A tryptophan on a helix near the C-terminus stands out on this target, a bacterial GIY-YIG nuclease family protein. It belongs to a site made of helices and strands, which the heavy and light chains of an antibody Fv cover together.

Target sequence: MENFSKKEIKEQYKNRIVIGGVYCIKCNGNGRTWIKSTKDITGQINKLNFFVSTNSCPEPGMYSEWNQYGANSFSFTILEEIKKGETQTDREFAEDICVLYDMWMEKQQQESVEI

Starting Fv: VH: EVQLVESGGGLVQPGGSLRLSCAASGFDFYASHRNWVRQAPGKGLEWVGEIKGVGRRITTHYAESVKGRFTISRDDSKNSLYLQMNSLKTEDTAVYYCARFTTDYNPFGGNQAGGDPWGQGTTVTVSS VL: DIVMTQTPLSLSVTPGQPASISCKSSQSLLSEIGLTRLNWVLQKPGQSPQRLIYEASNRDSGVPDRFSGSGSGTDFTLKISRVEAEDVGVYYCMQSLEGYTFGQGTKLEIK

A model of the two together, with the target as the first chain:
């Protein structure tokens, strides 16, 4: 029992490798994009799958496009992944995610201006 | 629509150098993640390397066959990708393509937008 | 490095008949975020390569639904339910888990 408990704890720690990042959702109907970040890409994908399976708009800001073009008009692309360090605190990881998000938002704004 | 155009290929002797360029003819939000792929005459596709990320997180990775000899760089202000090839060998003879490879997953169930564009290729011949 | 092995290397098909191409990787292509990093690429004669399938089973934009991908872990299959003349070319599987590696290619021809 104790050996299984130690193995289970170690395996759960291993399986809890935390990968966050920045992703882009695009509405192909009008070209609008949303850059978002997450501390847990797997969790975010599962959340999106759930919203889509129930035909529920995952974000209030997408509501107009969701109603006009439907879920099938949207796409999802991972822009960058960042793996949480084994000794990194949740706060430190969230700060890295924020910095990463800001870098991608700056890139998007630069490209949007260069019409 | 984004189009990728490679240039800079040519004939070079073994031990020589060439610099390839890949220019995008439109705006591509994902241009920060680009790849070089080559195809030797009569052979299959072989990945050469990638550059990805933004700002201080820009990284490069290379196939073992070219590591130490080839260098990938980009100029985001010109939306251009480069491949510096040094110490060329006859086995480097190939058509060189630039391409975007994205990490795609589409929970929305429709067609994935923004397929991965490839250029037309530029030919490098390494021969004495 | 991840080795990708395709079979067959050549395939000659009567128009309207199905085709099947196998791809095996030397290690699992399941990523740490739960995505399967397997893609299928087609190079038609005289053309640049184009992606057909991403994440093992998802068709890229504009790819006809007669193309389907399946598989997980280390074993993957591309099927064409009804081969057409425009389908001729060389088909590659490509792993995108650690760098990128292509299979040897499968040349599809029409009888």
């Amino acid at each position: 029992m104790e050996n299984f408990s130690k193995k289970e704890i170690k395996e759960q720690y291993k399986n809890r490798i935390v990968i966050g990042g920045v992703y882009c959702i695009k509405c192909n109907g009008n070209g609008r994009t949303w850059i978002k970040s997450t501390k847990d890409i797997t969790g975010q994908i599962n959340k999106l799958n759930f919203f889509v399976s129930t035909n529920s708009c995952p974000e209030p800001g997408m509501y107009s496009e969701w109603n006009q073009y439907g879920a099938n008009s949207f796409s999802f692309t991972i822009l960058e992944e960042i793996k949480k360090g084994e000794t990194q605190t949740d706060r430190e990881f969230a700060e890295d995610i924020c910095v990463l998000y800001d870098m991608w938002m700056e890139k998007q704004q630069q490209e949007s201006v260069e019409i | 629509e984004v189009q990728l155009v490679e240039s800079g290929g040519g004939l070079v002797q073994p031990g020589g150098s060439l610099r390839l360029s890949c220019a995008a003819s439109g705006f591509d939000f994902y241009a920060s993640h680009r790849n070089w792929v080559r195809q030797a005459p009569g052979k299959g596709l072989e990945w050469v390397g990638e550059i990805k990320g933004v700002g201080r997180r820009i990284t490069t990775h290379y196939a073992e066959s070219v590591k130490g000899r080839f260098t990938i760089s980009r100029d985001d202000s010109k939306n251009s990708l480069y491949l510096q090839m040094n110490s060329l060998k006859t086995e480097d003879t190939a058509v060189y393509y630039c391409a975007r490879f994205t990490t795609d997953y589409n929970p929305f169930g429709g067609n994935q937008a923004g397929g991965d564009p490839w250029g037309q290729g530029t030919t490098v011949t390494v021969s004495s | 490095d991840i080795v990708m092995t395709q079979t067959p290397l050549s395939l000659s098909v009567t128009p309207g008949q199905p085709a099947s191409i196998s791809c095996k990787s030397s290690q699992s292509l399941l990523s740490e975020i739960g995505l399967t990093r397997l893609n299928w690429v087609l190079q038609k004669p005289g053309q640049s390569p184009q992606r057909l399938i991403y994440e093992a089973s998802n068709r890229d934009s504009g790819v006809p639904d007669r193309f389907s991908g399946s598989g997980s872990g280390t074993d993957f299959t591309l099927k064409i339910s009804r081969v057409e003349a425009e389908d001729v070319g060389v088909y590659y599987c490509m792993q995108s888990l650690e760098g990128y590696t292509f299979g040897q290619g499968t040349k599809l021809e029409i009888k």

Every structure and binding outcome described here is computed, not measured. Residues are numbered sequentially along each chain, not by an antibody scheme. Binder residues are marked heavy or light, and all others are the target's. Each variant is compared with the reference, the best design up to that point, which at first is the starting Fv.

With heavy S32Y and light E32L, predicted affinity is higher, and this variant becomes the reference. Heavy Ser32 in CDR-H1 lies against Lys107, whereas the larger tyrosine reaches Thr77. In CDR-L1, light Leu32 gives up the glutamate's salt bridge to Lys83 but stays against Ile17 and Ile19, natural partners for a nonpolar side chain. The swaps arrive together, so neither can be credited alone.

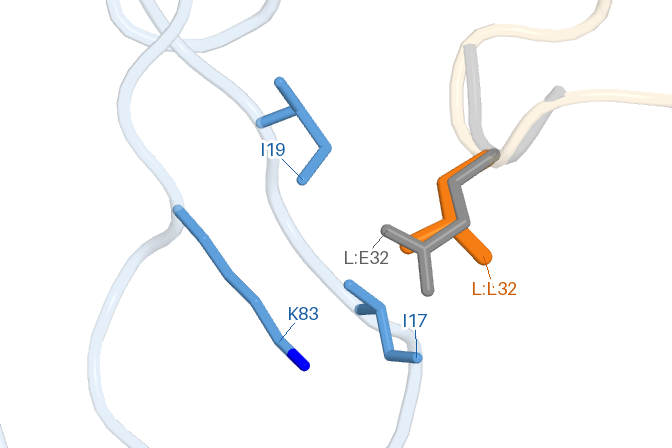
Light E32L beside target Ile17, Ile19 and Lys83, with the old side chain gray, the new one orange and the target's residues blue. These views use one predicted model apiece and draw its polar contacts as dashes; only those that persist from model to model count as bonds in the text.

Heavy G109E with light R37P is predicted to destabilize the complex. Heavy position 109 in CDR-H3 only grazes Asn72 with either residue. Light Arg37 forms a salt bridge with Glu81 that proline cannot replace, and heavy Gln112 also loses its hydrogen bond to the Phe76 backbone. These missing polar contacts are a plausible cause.

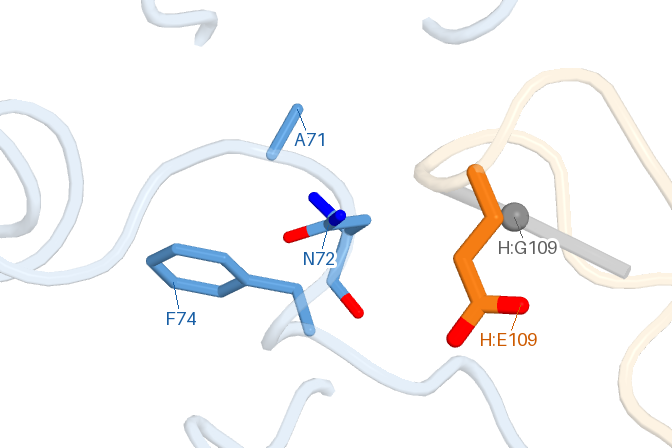
Heavy G109E, shown with target Ala71, Asn72 and Phe74.

For the CDR-H3 pair heavy N106Y and P107V, predicted binding is weaker. Heavy Asn106 hydrogen-bonds to the Phe74 backbone and rests on Ser75, while the tyrosine merely brushes Phe76. Heavy Val107 keeps the proline's contacts with Leu48 and Phe76 and adds Asn49, but heavy Tyr105 loses its hydrogen bond to that asparagine. The added packing apparently does not repay the lost bonds.

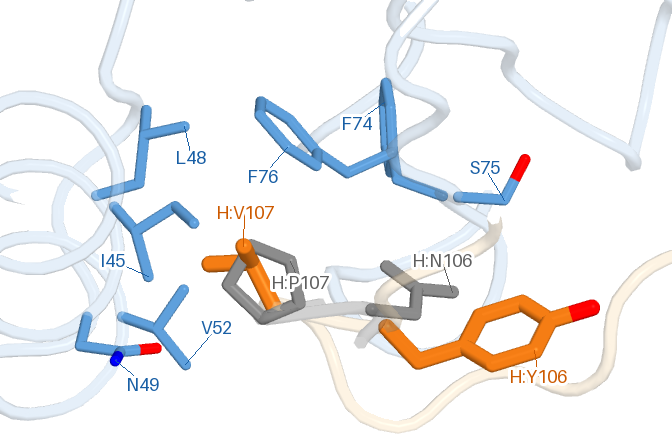
Heavy N106Y and P107V among target Leu48, Asn49, Phe74, Ser75 and Phe76.

Combining heavy Y30M with heavy D104S leaves predicted affinity about the same, and neither swap is kept. In the reference, heavy Tyr30 lies against the helix at Trp104, Lys107 and Glu111; methionine settles on the strand at Thr77 and Leu79 instead. Heavy Asp104 has no stable contact, and serine only skims that strand. One patch of packing seems to be traded for another of similar worth.

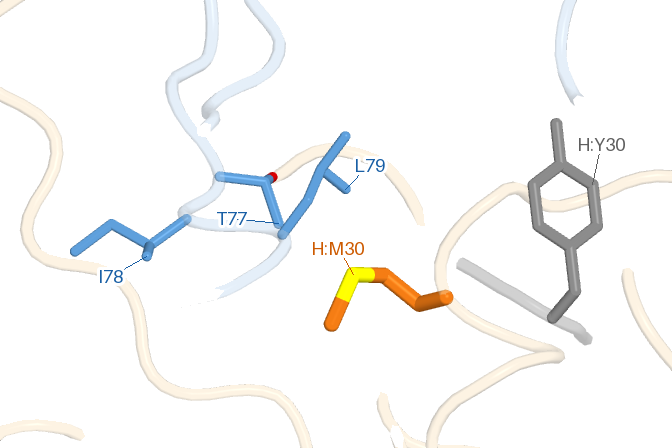
Heavy Y30M near target Thr77, Ile78 and Leu79, with the old binder laid onto the new pose.

Heavy Y105F, on its own, lowers predicted affinity. Heavy Tyr105 in CDR-H3 touches the helix residues Ile45 and Asn49 and hydrogen-bonds to the latter, while phenylalanine retains only Ile45. The side chains differ by just a hydroxyl, which suggests that an aromatic ring here depends on that polar link for part of its value.

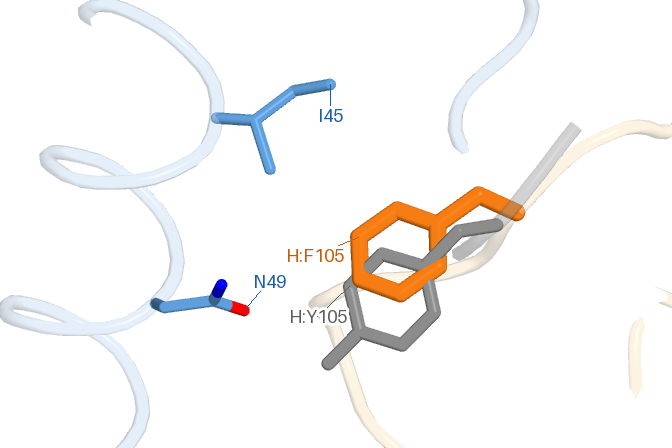
Heavy Y105F next to target Ile45 and Asn49.

When heavy D104R is paired with light L32I, predicted binding is weaker. The arginine makes only glancing contact with Phe76 and Thr77, where the aspartate has no steady partner. Light Ile32 holds Ile17 but loses Ile19. In CDR-H2, heavy Val54 also comes away from Lys107, and heavy Arg57 no longer packs against Glu80 and Met103, so the cost may be spread across the interface.

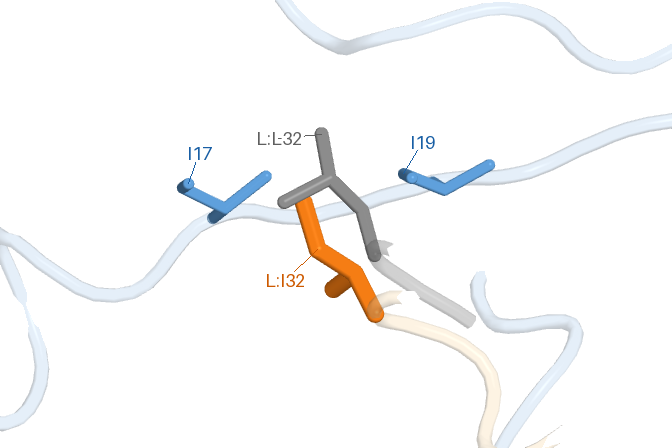
Light L32I alongside target Ile17 and Ile19.

A variant carrying heavy D104V and light I33H has much lower predicted affinity. Neither residue at heavy position 104 engages the target steadily. Light Ile33 nestles against Ile19 and Ile41, with a backbone hydrogen bond to Thr42. Histidine keeps those neighbours, reaches Ile45 and hydrogen-bonds to Thr42 and Glu81, so the local contacts do not explain the drop. Burying a polar ring among isoleucines may be costly, as may the packing that heavy Val54 and heavy Arg57 lose elsewhere.

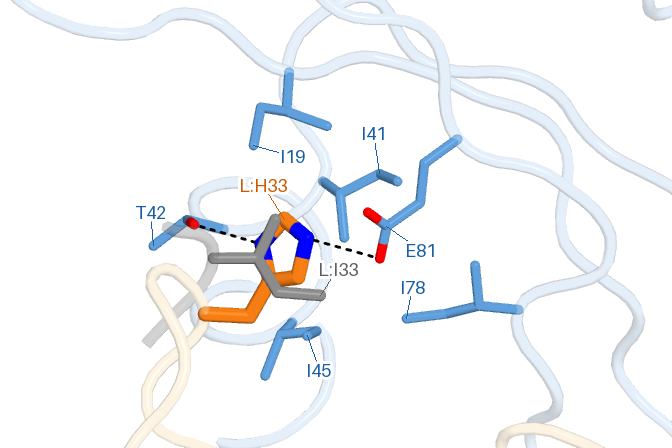
Light I33H amid target Ile19, Ile41, Thr42, Ile45, Ile78 and Glu81.

Heavy V54I makes no appreciable difference to predicted binding, and the reference keeps valine. Both side chains sit on the helix at Met103, Trp104 and Lys107. The surface seems to accommodate an extra carbon without rewarding it.

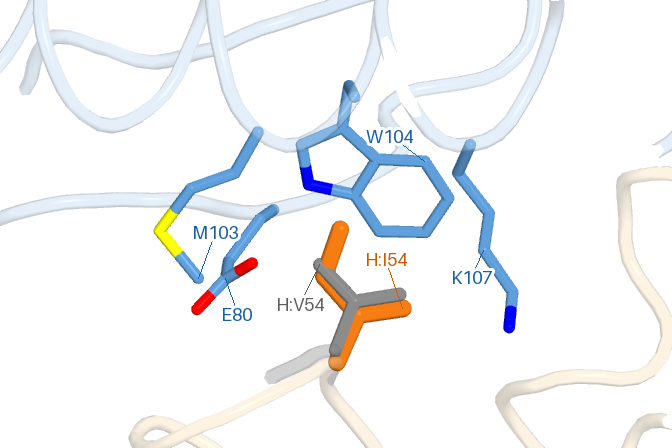
Heavy V54I with target Glu80, Met103, Trp104 and Lys107.

Together, heavy V54F and light L32W are predicted to destabilize the complex. Each puts an aromatic ring in place of an aliphatic side chain, and each loses a partner. Heavy Phe54 keeps Met103 and Trp104 but not Lys107, and light Trp32 keeps Ile17 but not Ile19. The rings may fit these surfaces poorly, though their separate effects are unknown.

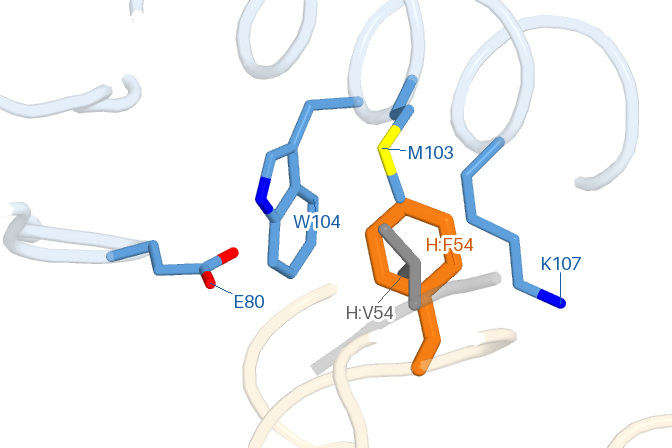
Heavy V54F with target Glu80, Met103, Trp104 and Lys107.

The single swap heavy Y105V makes predicted binding stronger and is carried into the reference. Valine gives up the tyrosine's hydrogen bond to Asn49, keeps Ile45 and gains Phe76 and Ile78. Its backbone now hydrogen-bonds to that of Phe76, while heavy Thr103 pairs backbone to backbone with Ile78 and heavy Asp104 bonds to Thr77. Heavy Asn106 releases Phe74 and Ser75. A small, beta-branched residue favors an extended backbone and probably lets CDR-H3 lie along the target's strand. That would also explain why phenylalanine fares differently: it loses the Asn49 bond without gaining this pairing.

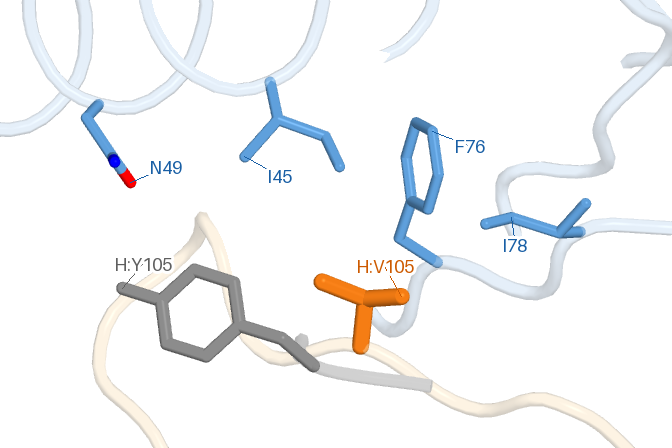
Heavy Y105V among target Ile45, Asn49, Phe76 and Ile78.

Light L32E, which restores the starting residue, leaves predicted affinity essentially level, so leucine stays. Glutamate touches Ile17 and Ile19 as leucine does and regains the salt bridge to Lys83. The cost of taking a charge partly out of water may offset that bridge.

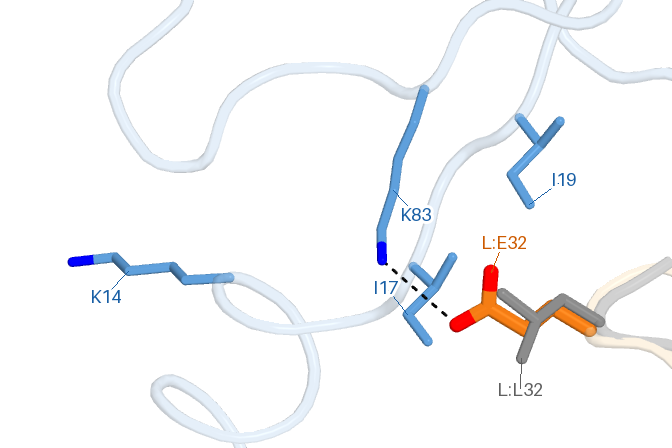
Light L32E near target Lys14, Ile17, Ile19 and Lys83.

With light L32I alone, predicted binding is about unchanged, and the swap is not adopted. Isoleucine here covers both Ile17 and Ile19, matching leucine. This hints that heavy D104R is the liability in the earlier pair, although the reference has changed in between.

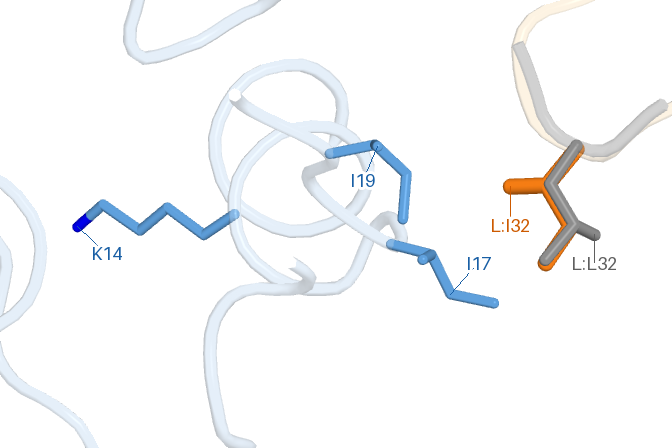
Light L32I near target Lys14, Ile17 and Ile19.

Heavy D28R plus heavy A113P is predicted to destabilize the complex severely. In the reference, heavy Asp28 only grazes Glu111, and heavy Ala113 lightly meets Asn28 and Ser75. Heavy Arg28 forms a salt bridge with Glu106 and a backbone hydrogen bond to Gln110, while the proline has no lasting contact. The Fv as a whole sits differently, however, so the new bonds are not simple additions to the old interface. Either the charge reversal or a stiffened CDR-H3 could lie behind the shift.

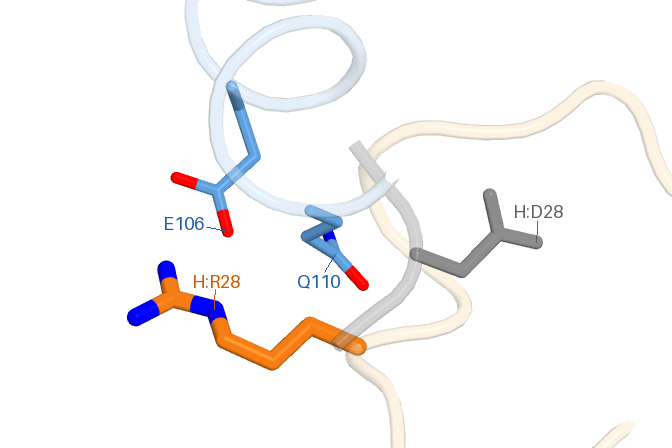
Heavy D28R beside target Glu106 and Gln110, with the old binder laid onto the new pose.

Light L32F gives roughly the same predicted affinity as the reference, which stays as it is. Phenylalanine contacts Ile17 but lacks leucine's contact with Ile19, suggesting that reaching Ile19 from this position matters little.

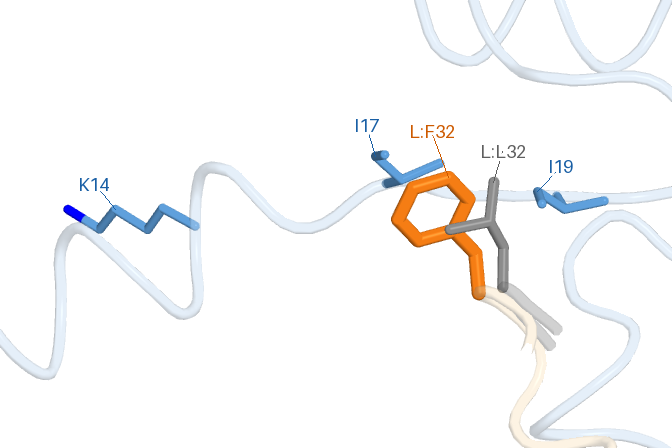
Light L32F with target Lys14, Ile17 and Ile19.

Heavy F29I and heavy P107I are jointly predicted to stabilize the complex, and both enter the reference. In CDR-H1, heavy Ile29 retains the phenylalanine's contacts with Cys24, Ile35, Leu79 and Gln108 and adds Trp104 and Lys107. In CDR-H3, heavy Ile107 adds Ile45 to the proline's Leu48 and Phe76. Each appears to fill a space between helix and strand more completely, but their shares of the gain cannot be separated.

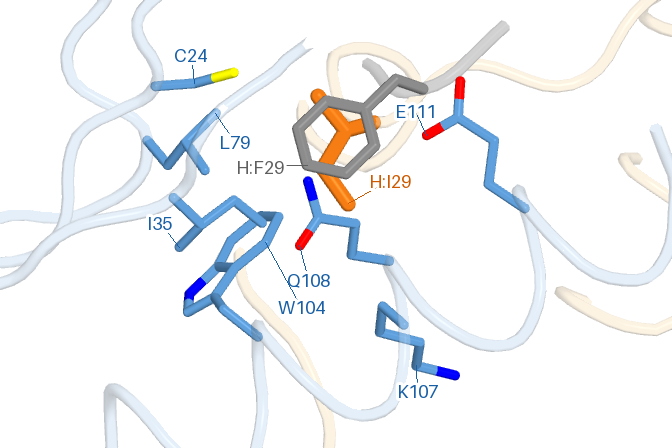
Heavy F29I among target Cys24, Ile35, Leu79, Trp104, Lys107 and Gln108.

After heavy Y30F and light T36I, predicted binding is much as before, and neither swap is retained. Heavy Tyr30 lies on Cys24, Thr77 and Leu79 in this reference, and phenylalanine does the same, so the hydroxyl looks dispensable. Light position 36 has no consistent target contact with either side chain.

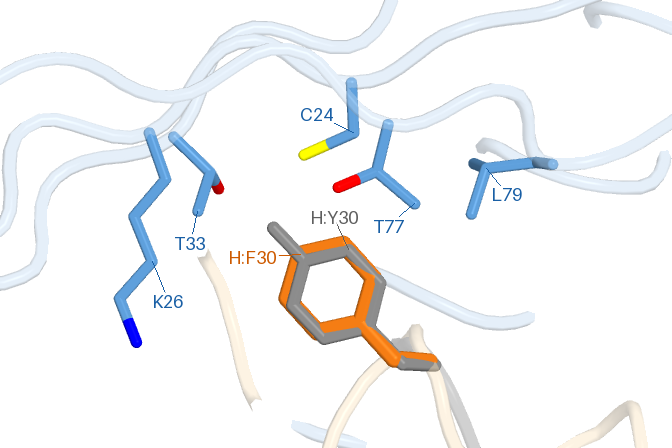
Heavy Y30F with target Cys24, Lys26, Thr33, Thr77 and Leu79.

The best design overall carries heavy F29I, S32Y, Y105V and P107I, together with light E32L. Its predicted affinity is far higher than that of the starting Fv, and its interface is modelled with confidence.

Final Fv: VH: EVQLVESGGGLVQPGGSLRLSCAASGFDIYAYHRNWVRQAPGKGLEWVGEIKGVGRRITTHYAESVKGRFTISRDDSKNSLYLQMNSLKTEDTAVYYCARFTTDVNIFGGNQAGGDPWGQGTTVTVSS VL: DIVMTQTPLSLSVTPGQPASISCKSSQSLLSLIGLTRLNWVLQKPGQSPQRLIYEASNRDSGVPDRFSGSGSGTDFTLKISRVEAEDVGVYYCMQSLEGYTFGQGTKLEIK

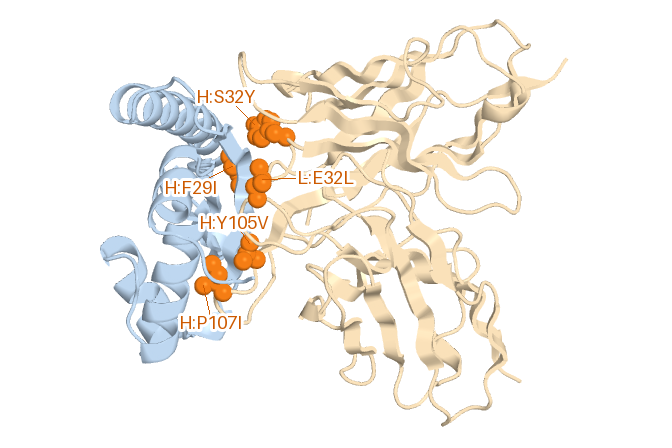
The whole final complex, with the target pale blue, the binder pale orange and the side chains that differ from the start as orange spheres.

Against this target, the predictions favor a CDR-H3 that pairs its backbone with the strand from Phe76 to Ile78, through heavy Thr103 and a compact, branched heavy Val105. Nonpolar side chains extend that contact: heavy Ile107 meets Ile45, Leu48 and Phe76, and heavy Phe108, never varied, lies among Ile25, Val52, Trp66 and Phe74 to Phe76. Around Trp104 and Lys107, the favored design places an aliphatic heavy Ile29, an aromatic heavy Tyr32 and heavy Val54, for which isoleucine serves about as well. Either tyrosine or phenylalanine suits heavy position 30. Heavy Arg57 and the framework residue heavy Asp76 supply salt bridges to Glu80 and Lys107, respectively. Light Ile33 offers a nonpolar side chain to Ile19 and Ile41, while light position 32 accepts leucine, isoleucine, phenylalanine or glutamate about equally.

The predictions disfavor phenylalanine at heavy position 105 and rank tyrosine there below valine. Other cautions come from paired swaps and are less certain: bulky rings at heavy positions 54 and 106, histidine at light position 33, arginine at heavy positions 28 and 104, and proline in place of light Arg37 or heavy Ala113. A new salt bridge or side-chain hydrogen bond does not reliably raise predicted affinity here, and the models tend to prefer close-fitting nonpolar side chains and backbone pairing within the existing pose.